# Fitting a minibinder to a replication-associated protein

A phenylalanine sits on a loop of our target, with a helix and a short strand nearby, and that surface is today's subject. The target is the replication-associated protein G2P N-terminal domain-containing protein from Kineobactrum salinum, possibly just one domain of it.

Here is the target: MSILPSGELEYDVPKRMQATGTYESKMWVRSQGGDGEGRATELYISGNPAKFLQGHNVFGCELVCDLAAGVVRKILDTVGISSDLTVAQALKGNFSVKRIDITRSFSFASRNEVKAVLSSLAIKSRSRMGRAQTSGGTVYHGKQSRRHTLKFYCKAEELEAGEKHKLPAELEKTPIKEFAETLLRAELTLRSKELIELEKTEGKHFTRRCWMPLL

And here is our starting binder, 91 residues long: MRELLERALALLRRARRAAARGDEDEARRIMQRAIDAIHEAAEEVEREDYPLYYMIRPLENFTREVAMQNRLTERLVDLSVRFAETVLAQL

Predicted structure:
């Protein structure tokens, strides 16, 4: 879940709405603030930006600032509001991040090999938070942590888990499904307390510059 | 933009042949050239045609994800080739 406040800009966006993205993906949008004239000064955005923009989350698509800019542009264009100024602010990193999921996928020869690795991780892996916890085939470290959670899972099984996770029908003819079939996905969720601490030690722009290994 | 994507597809086909020979380092080098061409194609349309931009960027990102895998097999490169073919067919 991400929050994107844009202070000092005025938005004529409905108080709450669900924006529809690529292949019927959804994003929750709230507007906040204002001067009492019915215009908001902040946008709060929650959902999966990569899925909203590209219709799936089998692989990442952008750096954090580019994701934020793309989401904002798509939402504001949908409601007929000029997006250029807000996009420029998002590209500069002028927003708050309350949660970020950092992902890495590892391709194996088969789904069975992925599941064998997961079984091994469930039994043998350890972290500073202790032994791994398992739920629904997913291996967690720090499952209930308020700071960060590391989890490993079979991407193909996640895509089969229900309508919410299913690939859009439009993507069945692309190699995305074949790629996903044999992926071990690792996800590191960083929550607000951890993000605040990282920004103190690594600088304000750490969360905006270092989240995707591009270039 | 179409010329850049056609060049990228040709490069991906060459990378697939290198991967089939087991020359993983050569396949990665060729894939990086393909990624660069796809990136340039996306940049040409970024501010003028966002639907097209969001058709091309997934190809760049997928190809980069494949190139980052610890073992770069012919199968994986073939997925990028097929993805590029699909994108070009829709232009």

Every structure and outcome here is computationally predicted, and none has been tested in the laboratory.

That phenylalanine is F59. At the start, the binder's third and fourth helices lie across it and the target's F179. A script chooses edits to the binder, and we compare each candidate with the best design so far, which we call the reference.

## 1. Y54W

We begin on helix 3, where the binder's Y54 just grazes target L53. With tryptophan there, the candidate ranks better and becomes the reference.

W54 rests properly against L53, probably because its larger ring spans the gap. Nearby, binder R57 trades its salt bridge with target E62 for one with D66, and binder Y50 gains a hydrogen bond to the target backbone at G70.

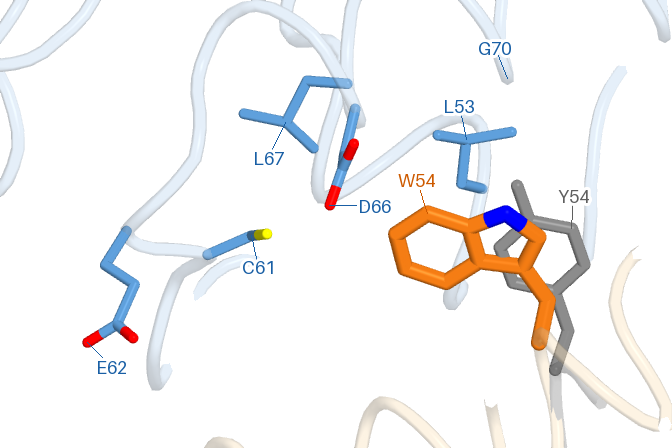
Y54W near target L53, C61 and E62, with the old side chain gray, the new one orange and target residues blue. These views use one predicted model apiece and draw its polar contacts as dashes; the text counts only contacts that most of the models share.

## 2. L79F + R82Q

Over on helix 4, L79 lies against target P175, E178 and F179, while R82 forms a salt bridge with E178. This pair of edits ranks far worse, so we keep the reference.

F79 has the same neighbors as the leucine, but Q82 gives up the salt bridge and leans on target P175. The lost charge pair may be the cost, or the ring may be too bulky. We cannot separate the two.

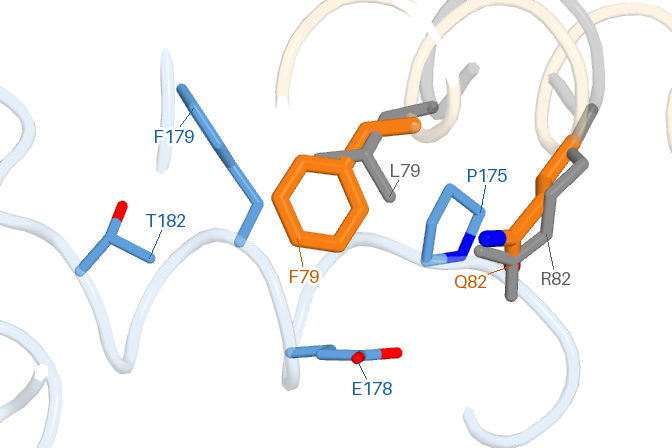
L79F + R82Q beside target P175, E178 and F179.

## 3. Y50L + P58K + R82H + F83L

Here Y50 contacts target G70 and R73, P58 touches F59, R82 pairs with E178, and F83 lies against F59 and I176. The candidate ranks far worse and is dropped.

L50 moves to target K74 without the hydrogen bond, and K58 reaches F59 and I176. H82 loses the salt bridge, while L83 only brushes P175. Several anchors give way together, which plausibly explains the fall.

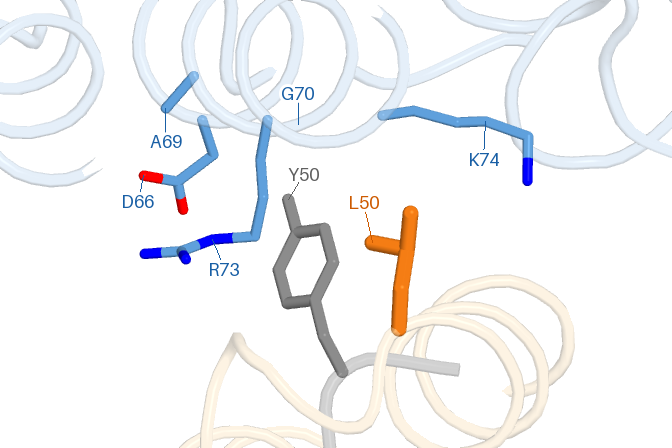
Y50L near target G70, R73 and K74.

## 4. E65R + V66N

The binder's E65, despite its charge, lies against target F59 and F179, and V66 skims F179. Editing both gives a far worse ranking, and the reference stands.

R65 leaves both rings and hardly reaches target G60, while N66 remains marginal. Binder N61 also loses F59. The likely trouble is that this aromatic patch is less well covered.

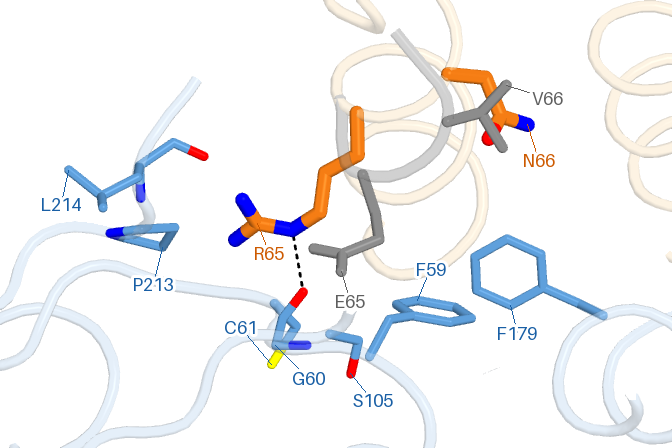
E65R + V66N near target F59, G60 and F179.

## 5. P58R + E65M + L76V + F83R

These positions all face the aromatic patch: P58, E65 and F83 touch target F59, while E65 and L76 touch F179. The result ranks far worse, and we set it aside.

The prediction cannot place this binder reliably, so we have no new contacts to read. Putting arginines against a greasy surface may be costly, but no single edit can be blamed.

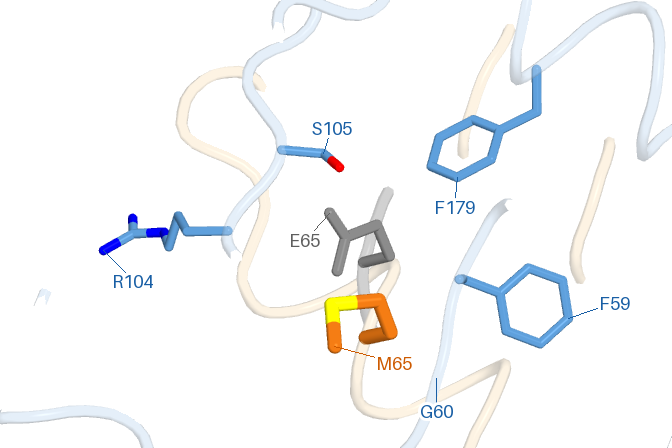
E65M with target F59, G60 and F179.

## 6. Y50Q + Y53V + R64I + L76I

In the reference, Y50 hydrogen-bonds to target G70, Y53 grazes D66, R64 pairs with E62, and L76 rests on S107 and F179. This candidate ranks far worse and goes no further.

Q50, V53 and I64 hold no consistent contact, and I76 keeps only a faint one with target S107. Even the unedited W54 loses target L53, suggesting that helix 3 as a whole has slipped.

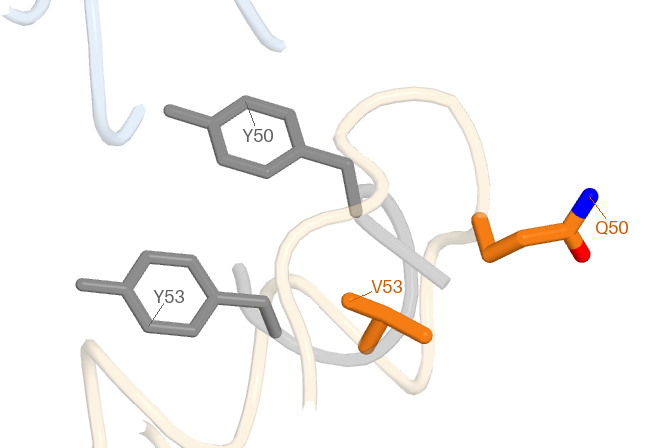
Y50Q + Y53V, with the old binder laid onto the new pose and no target residue near enough to draw.

## 7. Y50E + E65Q + L79I + R82E

Recall that Y50 meets target G70 and R73, E65 covers F59 and F179, L79 lies along P175, E178 and F179, and R82 pairs with E178. We keep the reference, because the candidate ranks far worse.

No trustworthy placement emerges. E82 would put a negative charge beside target E178, so repulsion is a reasonable suspect, though the other edits may contribute.

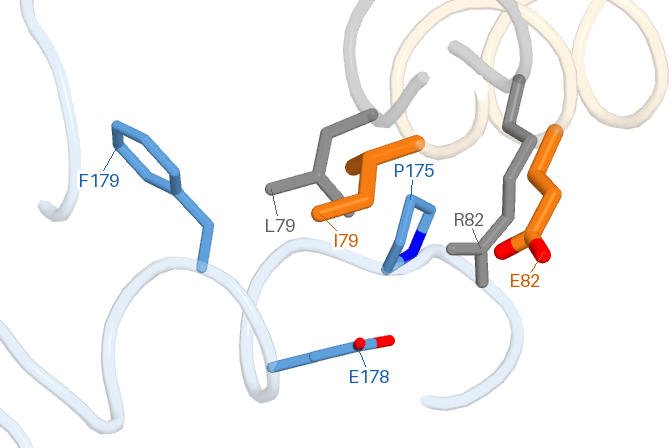
L79I + R82E with target P175, E178 and F179.

## 8. E65F + F83V

Both original residues touch target F59, with E65 also reaching F179 and F83 reaching I176. The edited binder ranks worse and is not kept.

You might expect a new ring to suit an aromatic patch, yet F65 finds no lasting contact, perhaps for lack of room. V83 touches only target P175, so both positions have let go of F59.

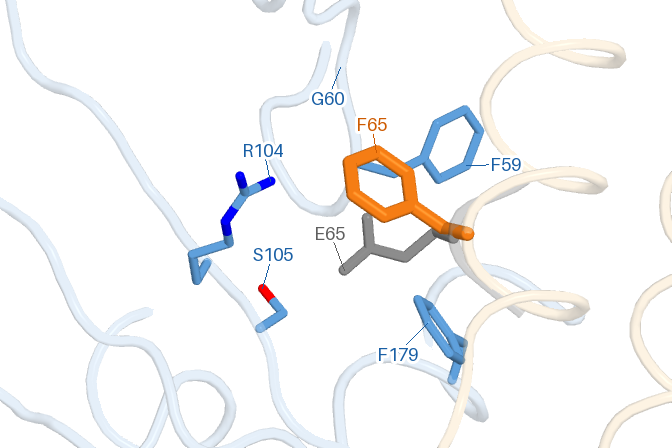
E65F near target F59, S105 and F179.

## 9. M55E + M68R + F83W + Q90E

M55 and Q90 have no regular partner. M68 touches target R104 and hydrogen-bonds to it through the backbone, and F83 rests on F59 and I176. This combination ranks better, and all four edits enter the reference.

W83 extends its contacts to target T174 and P175. E90 forms a salt bridge with target K173, R68 forms one with E62 as binder R64 loses its own, and E55 stays free. A broader interface probably helps, but the credit belongs to the group.

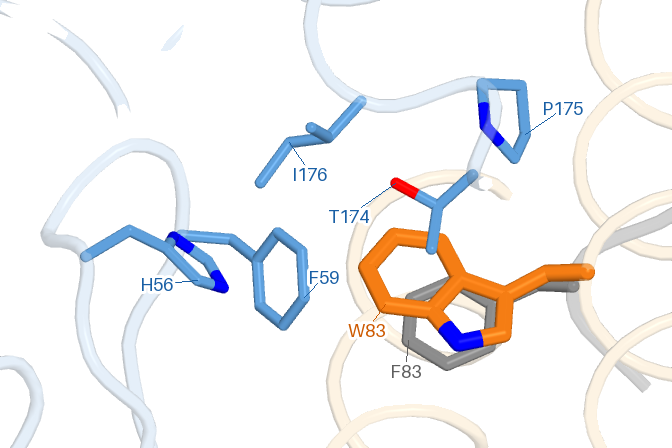
F83W among target F59, T174, P175 and I176.

## 10. P58N

The binder's P58 now only brushes target Q54 and F59. Asparagine in its place ranks better, and we carry it forward.

N58 hydrogen-bonds to target Y23, H56 and the backbone of Q54. Binder W54 and N61 also gain contacts with Q54. This edit stands alone, so the lesson is cleaner: a small amide appears to satisfy polar groups that proline's side chain cannot.

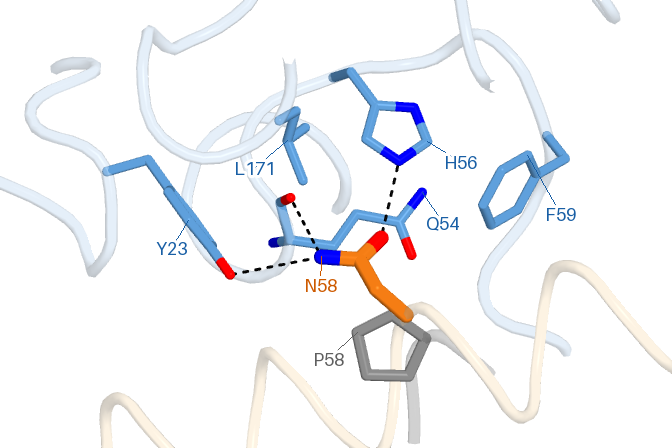
P58N near target Y23, Q54 and H56.

## 11. W54R + E55L + L79I + W83Y

W54 now contacts target T22, L53, Q54 and C61, and E55 skims Y23. L79 still lies along target P175, E178 and F179, while W83 covers F59 and T174 through I176. The ranking is about the same, so the reference stays.

R54 keeps target T22 and L53, adding a hydrogen bond to the L53 backbone and a salt bridge with E62. L55 is peripheral, I79 loses target F179, and Y83 loses F59. Polar gains may offset the lost packing.

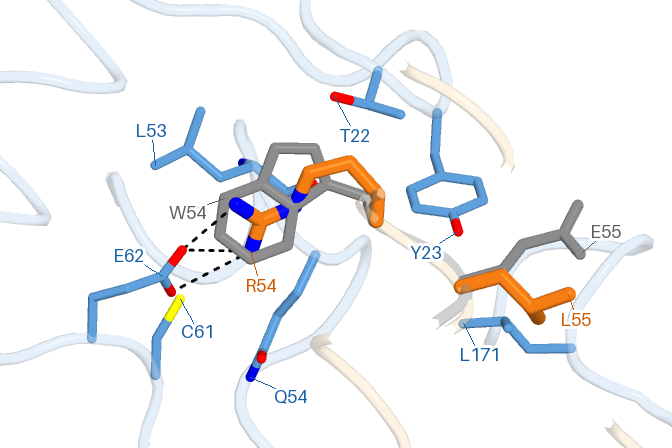
W54R + E55L near target T22, Y23, L53 and E62.

## 12. E55Y + R64H + Q69D + E90Y

E55 grazes target Y23, and R64 has no stable partner. Q69 hydrogen-bonds to the target backbone at S105 and S107, and E90 pairs with K173. The candidate ranks level with the reference and is not adopted.

D69 loses its hydrogen bonds, Y90 loses the salt bridge, and H64 remains free. Y55 gains target L171. That may compensate, or the lost bonds may matter less than they appear to.

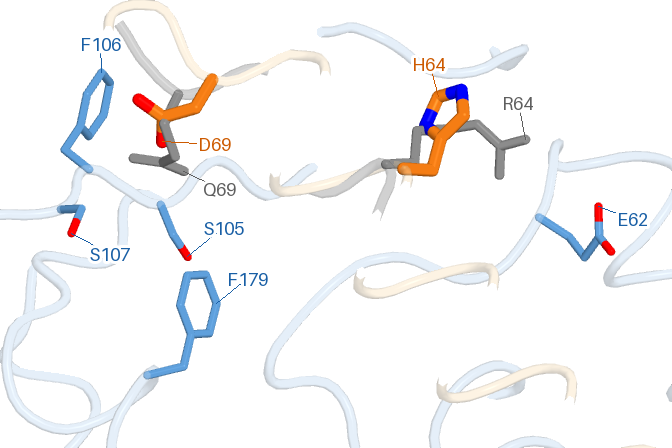
Q69D + R64H near target E62, S105 and S107.

## 13. R68K

By now, R68 makes only glancing contact with target R104 and L215. Lysine leaves the ranking essentially unchanged, and arginine stays.

K68 brushes the same residues plus target E62. At such a loose edge, either positive side chain seems to serve.

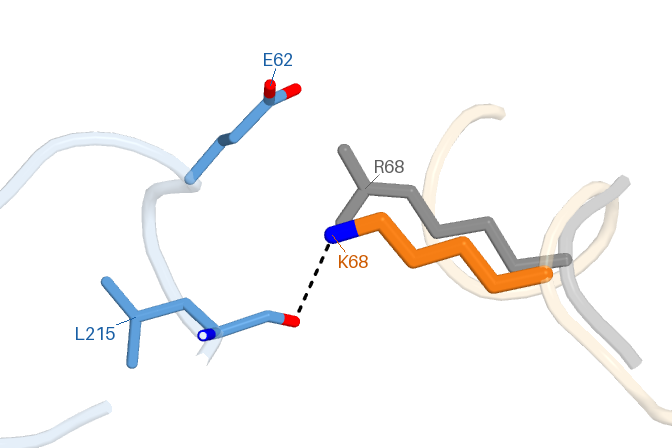
R68K near target E62 and L215.

## 14. W83F + T86V

W83 lies against target F59, T174, P175 and I176, and T86 touches K173. This pair ranks better and gives us a new reference.

The restored F83 keeps all those partners except F59, and V86 stays on K173. Binder F62 gains target P175 and I176, and N58 gains L171. The smaller ring may let its neighbors settle closer, while valine may suit the lysine's hydrocarbon stem. Neither edit is tested alone.

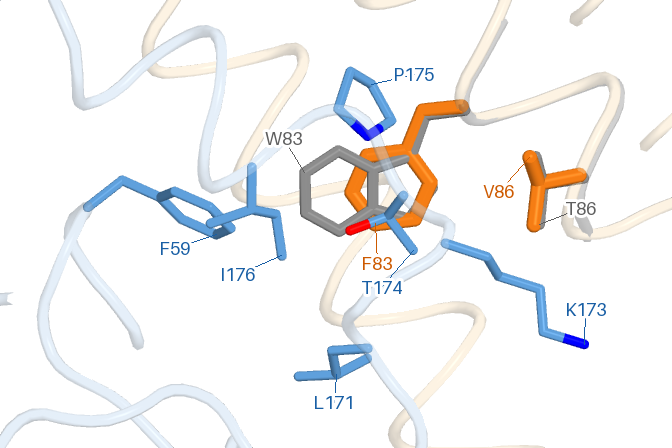
W83F + T86V beside target K173, T174, P175 and I176.

## 15. E65A

We return to E65, lying against target F59 and F179. Alanine ranks about the same, so we retain the glutamate.

A65 still touches both rings, and binder V66 now reaches F179. The charge is apparently dispensable. What may count is fitting close to the rings, which the arginine and phenylalanine did not do.

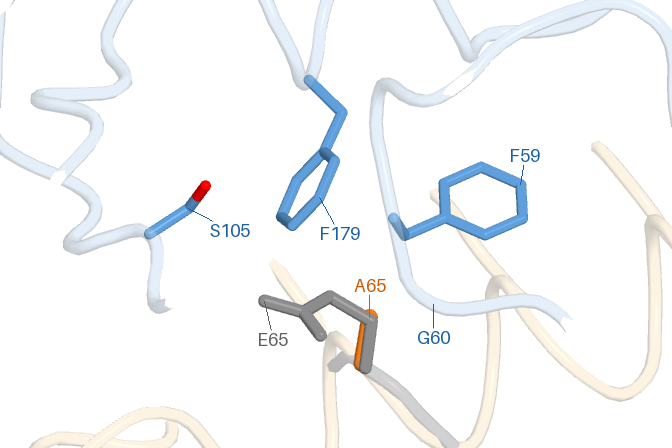
E65A beside target F59 and F179.

## 16. N58D + F62G + R68V + F83L

N58 hydrogen-bonds to target Q54 and H56, and F62 contacts F59, P175, I176 and F179. R68 makes a backbone hydrogen bond to target R104, and F83 covers T174 through I176. The candidate ranks neither better nor worse, leaving the reference in place.

D58 keeps the bond to target H56, G62 scarcely reaches F59, V68 disengages, and L83 loses I176. Binder V66 picks up target F179, but the contacts do not explain why losing a central ring costs so little.

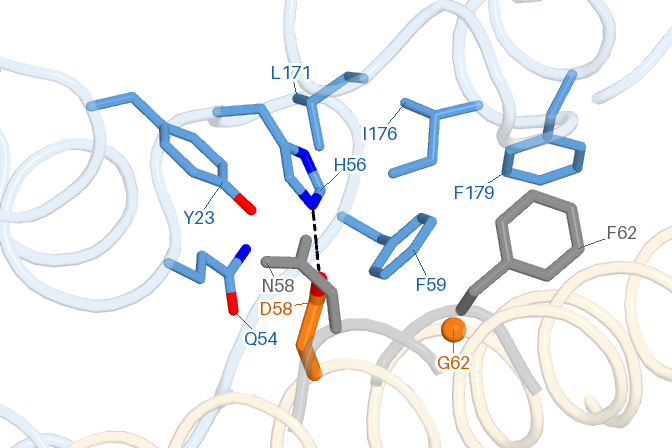
N58D + F62G near target Q54, H56, F59 and F179.

## What this target wants

The best design is candidate 14, which ranks far better than the start and has a confidently predicted interface. It carries Y54W + M55E + P58N + M68R + T86V + Q90E.

Its sequence is: MRELLERALALLRRARRAAARGDEDEARRIMQRAIDAIHEAAEEVEREDYPLYWEIRNLENFTREVARQNRLTERLVDLSVRFAEVVLAEL

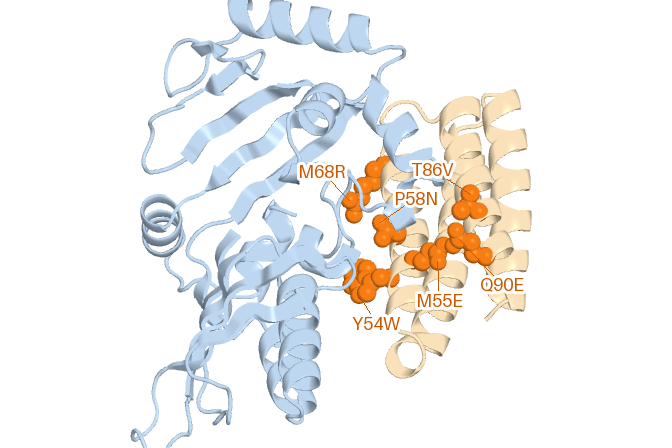
The final complex, with the target pale blue, the binder pale orange and side chains that differ from the start as orange spheres.

The predictions favor a close-fitting, mostly nonpolar center over target F59, F179, P175 and I176. Binder F62, L76, L79 and F83 supply it, although candidate 16 warns us that many contacts need not make a residue essential. Position 83 does best with a ring, and position 65 accepts glutamate or alanine.

On helix 3, the clearest gains come from tryptophan at 54, against target L53, and asparagine at 58, hydrogen-bonding to target Q54 and H56. Arginine and aspartate, respectively, are tolerated there alongside other edits.

At the rim, the favored design pairs binder R82 with target E178, R57 with E62, and E90 with K173, which V86 also touches. Binder Q69 bonds to the target's strand, though both it and E90 can be replaced without an overall loss in candidate 12.

Finally, the predictions argue against bulky residues at 65 and against replacing R82 or Y50. Those edits appear only in combinations that rank worse, so treat them as cautions whose individual costs remain unknown.